A binder for this site on the SCP2 sterol-binding domain-containing protein from a Saprospiraceae bacterium had to cover a surface rich in methionine. Such side chains are greasy and flexible and offer few hydrogen bonds to fix a partner's position, and here they lay beside a more polar loop. The structures and outcomes described were all computed, with each design judged at its predicted interface, and none was measured.

Target sequence: MTVKEFLNNLPNRVEPEALAGKESLFHFEISGEDGGDYTVKIADNQIEVMDGLVGDAKCTVKAKSKNFLKVINGETKAMMAVMMGKVKISNLSEMMEFAKYLGF

Starting minibinder, 75 residues: SEEEEEEEYAREFERFLERKKEKFEELKEENPGVRELVMTLRLGNKIYVFVIRRDGEIELVRTIPLSGEEEEEEQ

A model of the two together, with the target as the first chain:
Amino acid sequence: MTVKEFLNNLPNRVEPEALAGKESLFHFEISGEDGGDYTVKIADNQIEVMDGLVGDAKCTVKAKSKNFLKVINGETKAMMAVMMGKVKISNLSEMMEFAKYLGF
Amino acid sequence: SEEEEEEEYAREFERFLERKKEKFEELKEENPGVRELVMTLRLGNKIYVFVIRRDGEIELVRTIPLSGEEEEEEQ
Repeated sequence: MTVKEFLNNLPNRVEPEALAGKESLFHFEISGEDGGDYTVKIADNQIEVMDGLVGDAKCTVKAKSKNFLKVINGETKAMMAVMMGKVKISNLSEMMEFAKYLGF
Repeated sequence: SEEEEEEEYAREFERFLERKKEKFEELKEENPGVRELVMTLRLGNKIYVFVIRRDGEIELVRTIPLSGEEEEEEQ
């Protein structure tokens, strides 16, 4: 499963009711093979995923694709990856609030 | 097990951040002019330096190695 495939499936992983009243915008800057720049917007009881860095992010996630995939496939806990410097997150409080909706 | 230890480390990290976020709310009530709180956490062989801002944002701003593991990362 690629980074793009994973992120584009996020809207299908979350019930709309779970997102009620929640708003955020994340940038994902994934380097390496099959990486890319993505925007994940959480608003209006839904998750929208866009190619590129759109809007002003409340939180930016930076990682090499192989390290990102290890987190989302469960090989490495997200917070452990942060502690090891394999994933960089600009706003930990926002990430912690939205982690389950982002597959972390 | 090793997975249980990693999960425990991650939870300890998260609990620390939550406790300090609560402390900063108290500080802001007592000191309306305070703008941020700089914090450190030693966990394992590293020191993590955080900044928490008035709007609740928490950023990990520095990781300071206490052993040779980080030398390998620089090389």

Initially, the binder's first helix lay across target Met79, Met80, Met83, Leu92 and Met96, while its third strand met target Asn91, Leu92 and Ser93. Each mutant was made from, and compared with, the incumbent, meaning the best design up to that point. All substitutions were in the binder.

Changing glutamate 6 to aspartate and lysine 46 to asparagine probably left predicted binding about as tight. In the first helix, the shorter acid still rested against target Met80. Lys46, in the second strand, had only grazed target Met83 and Met84, so little seemed lost when asparagine made no lasting contact. Neither substitution was kept.

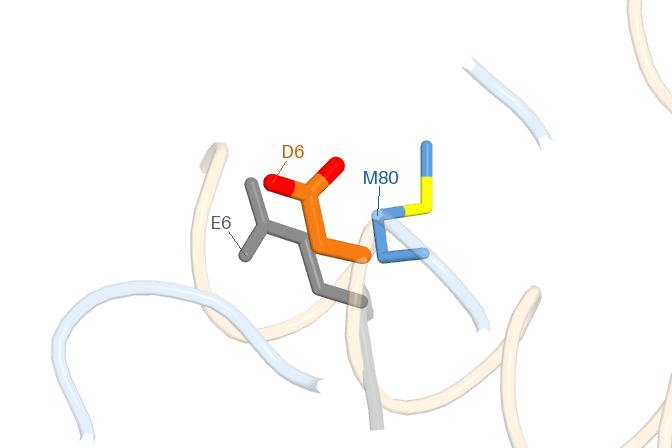
Glutamate 6 to aspartate beside target Met80, with the old side chain gray, the new one orange and target residues blue. Here and below, any dashes link polar atoms that lie close in one sampled model; the text goes by what most predictions agree on, which may be fewer bonds.

Leucine 60 to phenylalanine was modelled next, and it appeared to impair binding. This third-strand leucine had brushed target Val82 and Leu92, whereas the mutant could not be placed reliably. The aromatic ring may have been too bulky, and leucine stayed.

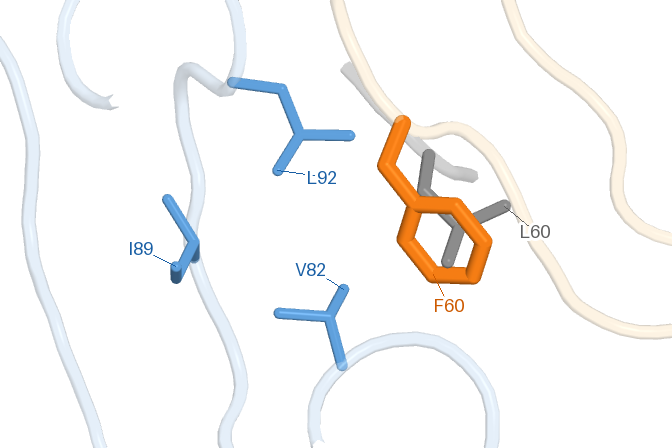
Leucine 60 to phenylalanine, with target Val82, Ile89 and Leu92.

After the change of alanine 10 to arginine, the computed interface was plausibly less stable. Ala10, in the first helix, had sat against target Met79, and the mutant found no convincing bound arrangement. A long, charged side chain perhaps suited that nonpolar neighbour poorly.

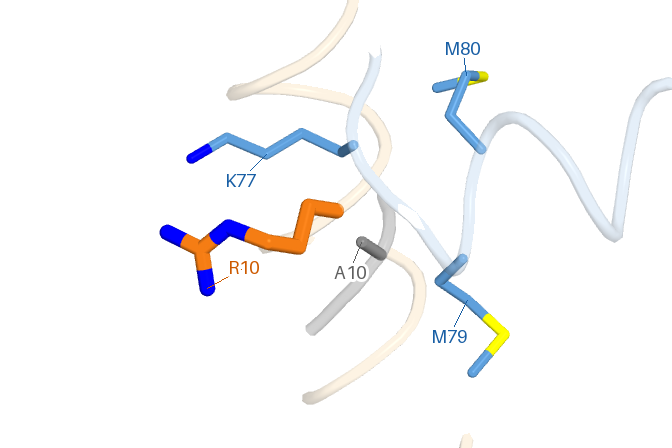
Alanine 10 to arginine, with target Lys77, Met79 and Met80.

It seemed that glutamate 6 to isoleucine left predicted affinity lower. The binder's contact with target Met80 gave way to an uncertain placement. Since aspartate had been tolerated, this position near the start of the helix may have preferred an acid to a β-branched hydrophobe, even beside methionine.

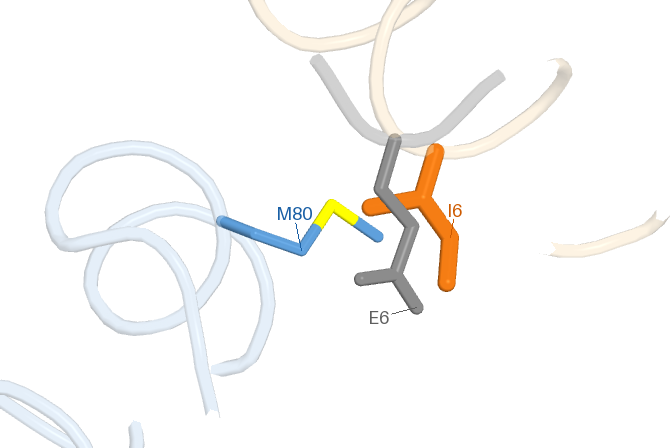
Glutamate 6 to isoleucine beside target Met80.

Leucine 17 to methionine probably loosened binding in the model. From the first helix, Leu17 had pressed against target Leu92 and Met96, but the mutant's position was unresolved. Both side chains are hydrophobic, so leucine's compact, less flexible shape may have mattered. The incumbent stood.

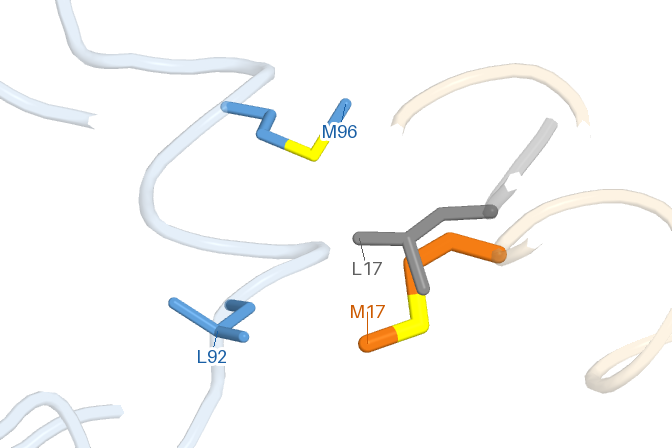
Leucine 17 to methionine, with target Leu92 and Met96.

Modelled together, glutamate 5 to leucine and tyrosine 9 to histidine appeared to leave binding unaffected. Binder position 5 made no persistent contact either way. A helical turn along, Tyr9 had leaned on target Met83, which histidine only skimmed, suggesting that this contact contributed little. The pair was set aside.

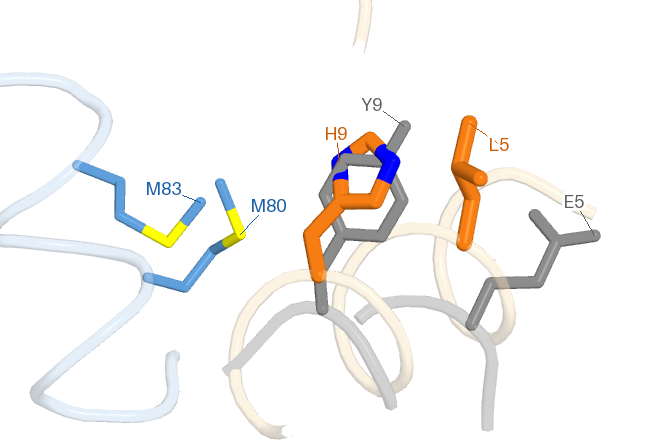
Tyrosine 9 to histidine and glutamate 5 to leucine, with target Met80 and Met83.

With isoleucine 58 to alanine and glutamate 59 to glutamine, the predicted interface was plausibly less stable. In the third strand, Ile58 had formed a backbone-to-backbone hydrogen bond with target Leu92 and nestled against Leu92 and Ser93, while binder Glu59 scarcely reached target Ser90. The mutant had no dependable placement. Lost isoleucine bulk was the likelier cause, although the substitutions were not separated.

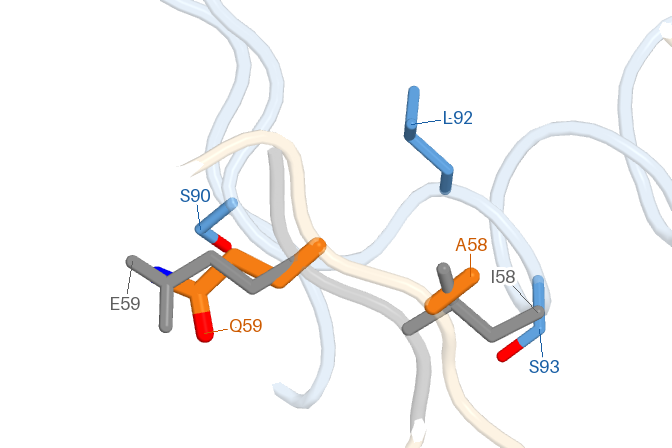
Isoleucine 58 to alanine and glutamate 59 to glutamine, laid onto the earlier design's pose, with target Ser90, Leu92 and Ser93.

Glutamate 57 to serine seemed to leave predicted affinity much higher. Both versions of this third-strand residue lay against target Asn91, and binder Glu14 lost its contact with target Met96, so the contacts did not explain the gain. A small, neutral side chain may have fitted more easily beside the target's loop. This mutant became the incumbent.

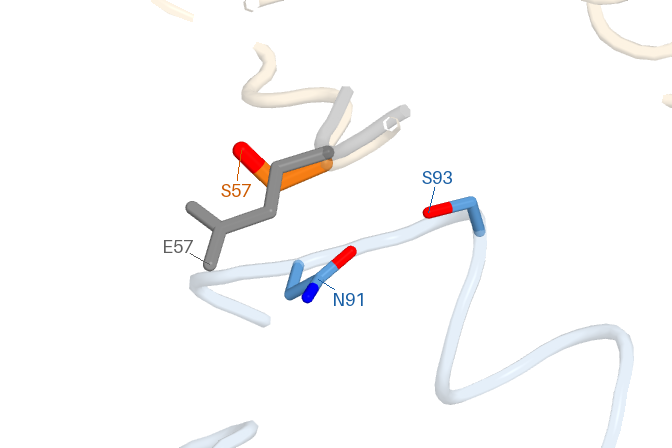
Glutamate 57 to serine, with target Asn91 and Ser93.

Isoleucine 58 to valine probably left the modelled binder holding far less tightly. Ile58 had hydrogen-bonded through its backbone to target Asn91 and Leu92 and fitted against Leu92 and Ser93. With one carbon removed, no trustworthy pose emerged, hinting that the full side chain helped seat the strand.

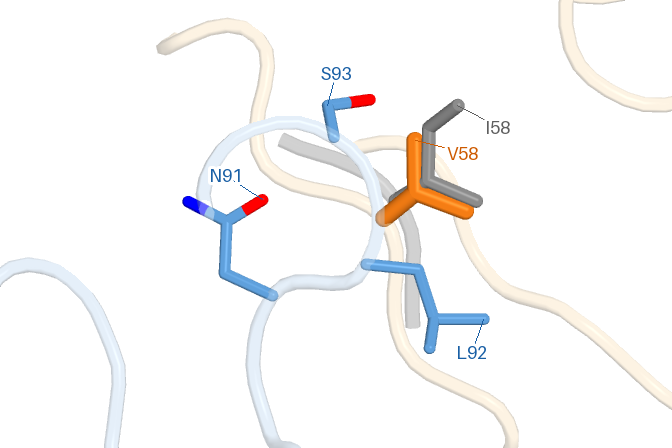
Isoleucine 58 to valine, with target Asn91, Leu92 and Ser93.

When glutamate 18 to isoleucine and serine 57 to glutamine were modelled, binding appeared impaired. Glu18, in the first helix, had touched target Met96, whereas isoleucine found no regular partner. Binder Gln57 still met target Asn91 but restored a side chain of glutamate's length. Either substitution could have been responsible, and neither was kept.

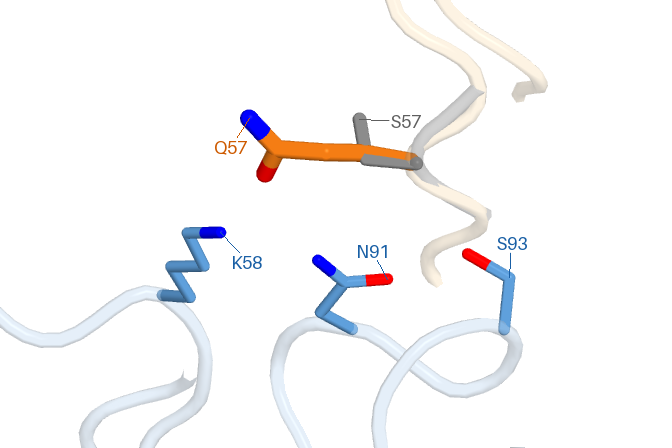
Serine 57 to glutamine, with target Lys58, Asn91 and Ser93.

The computed interface after glutamate 74 to aspartate was plausibly as stable as before. Glu74, in the binder's tail, had formed a salt bridge with target Lys86. Aspartate lost that contact, and binder Tyr9 also came away from target Met83, so neither interaction looked essential. The incumbent was retained.

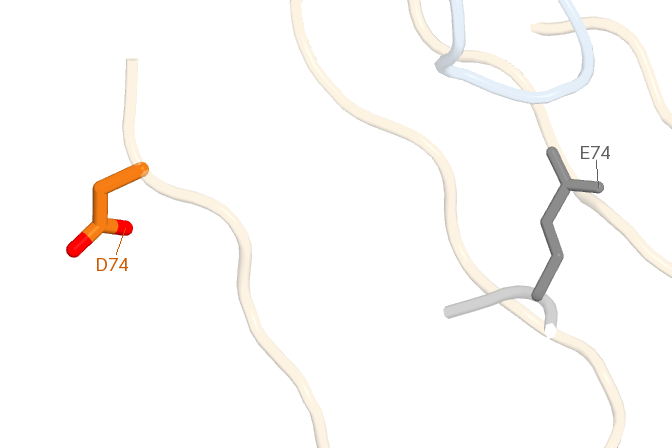
Glutamate 74 to aspartate, with the old binder laid onto the new pose and no target residue near enough to draw.

It seemed that glutamate 18 to arginine raised the expected affinity. Arginine kept the contact with target Met96, and binder Glu14 regained its own, while binder Tyr9 parted from target Met83. Removing a negative charge one turn from Glu14 may have eased repulsion within the helix. Arg18 joined Ser57 in the incumbent.

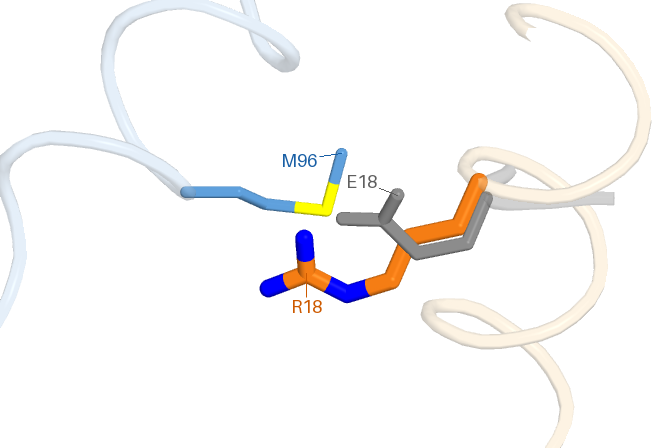
Glutamate 18 to arginine beside target Met96.

Alanine 10 to isoleucine, together with phenylalanine 50 to leucine, probably tightened predicted binding. Binder Ala10 had by then only light contact with target Met79, Met80 and Met83, whereas isoleucine settled against Lys77, Met79 and Met80. In the second strand, Leu50 reached target Leu92 less well than phenylalanine had. Binder Leu60 closed onto target Val82, and binder Ile58 lost its hydrogen bond to target Asn91. Fuller packing at position 10 was a reasonable explanation, though it was never tested alone. Both substitutions were carried forward.

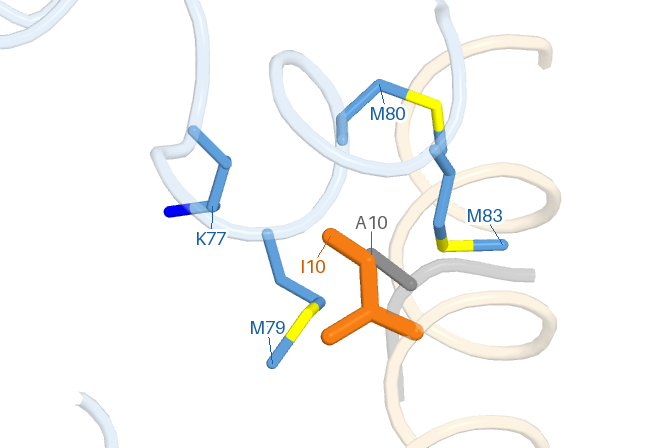
Alanine 10 to isoleucine, with target Lys77, Met79, Met80 and Met83.

Isoleucine 58 to valine was modelled on this incumbent and appeared to impair binding severely. Valine kept both the backbone hydrogen bond and the packing with target Leu92, and added a backbone bond to target Asn91. Binder Phe13 also reached target Leu92. These contacts did not account for the loss, though the smaller side chain may have filled the space less completely.

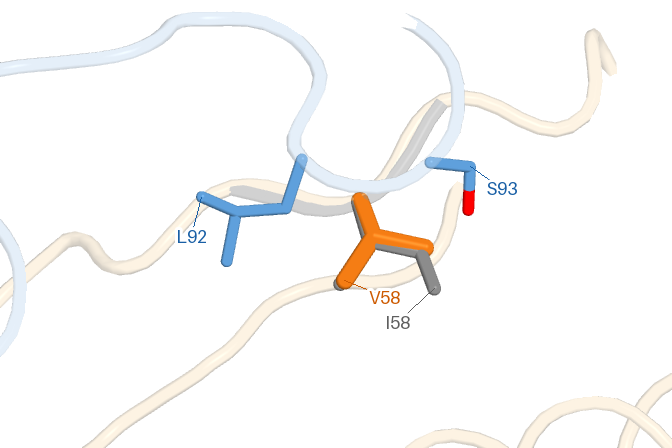
Isoleucine 58 to valine, with target Leu92 and Ser93.

After glutamate 74 to aspartate in this background, the modelled interface was plausibly no more or less stable. Neither acid in the binder's tail engaged the target consistently, and glutamate stayed.

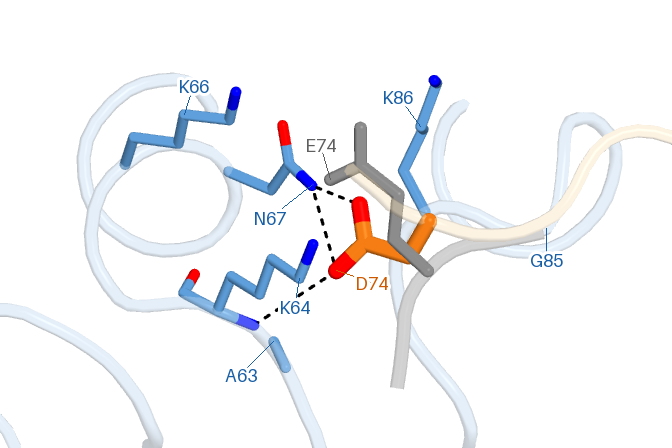
Glutamate 74 to aspartate, with target residues including Lys64, Asn67 and Lys86.

Glutamate 6 to aspartate, on its own, seemed to leave predicted affinity where it was. Either acid lay against target Met80, and an added contact between binder Phe13 and target Leu92 brought no evident benefit. The incumbent was unchanged.

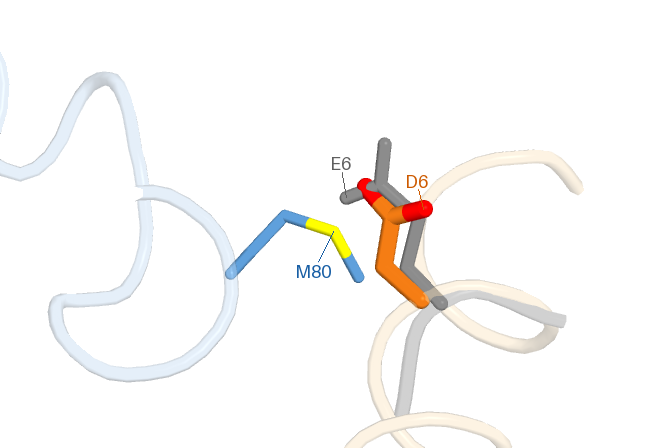
Glutamate 6 to aspartate beside target Met80.

Arginine 18 to isoleucine with glutamate 74 to aspartate probably left computed binding just as tight. Isoleucine preserved the contact with target Met96, suggesting that arginine itself was not required. Binder position 74, previously free, now touched target Lys64 and Lys86 and hydrogen-bonded to Asn67. Binder Glu72 gained a salt bridge to target Lys86, and binder Phe13 met target Leu92. The extra contacts gave no net advantage, and the pair was not adopted.

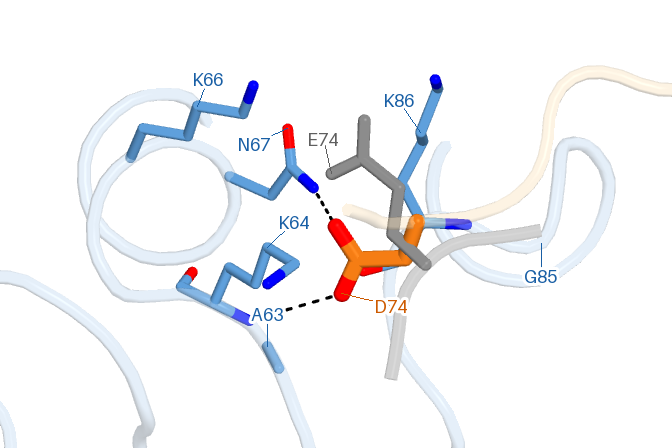
Glutamate 74 to aspartate, with target residues including Lys64, Asn67 and Lys86.

The best design overall combined alanine 10 to isoleucine, glutamate 18 to arginine, phenylalanine 50 to leucine and glutamate 57 to serine. It was predicted to bind far better than the start, through a confidently modelled interface.

Final sequence: SEEEEEEEYIREFERFLRRKKEKFEELKEENPGVRELVMTLRLGNKIYVLVIRRDGSIELVRTIPLSGEEEEEEQ

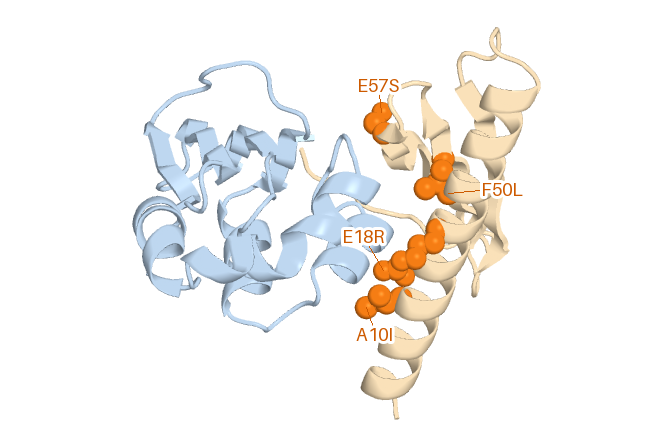
The whole final complex, with the target pale blue, the binder pale orange and side chains that differ from the start as orange spheres.

The predictions favoured a binder that covered the target's methionines with a helix and anchored a strand at target Leu92. On the helix, Ile10 and Phe13 together covered target Met79, Met80 and Met83, Leu17 met target Leu92, and Glu14 and Arg18 met target Met96. Isoleucine at position 10 was favoured in company with Leu50, and arginine was preferred to glutamate at 18, where isoleucine might also serve. On the strand, the clearest preferences were a small, neutral serine at 57 beside target Asn91 and a full isoleucine at 58, bonded through its backbone to target Leu92.

The models argued against shrinking binder Ile58, and against phenylalanine at 60, arginine at 10, methionine at 17 or isoleucine in place of an acid at 6. Contacts between the binder's acidic tail and the target's lysines came and went with little predicted effect.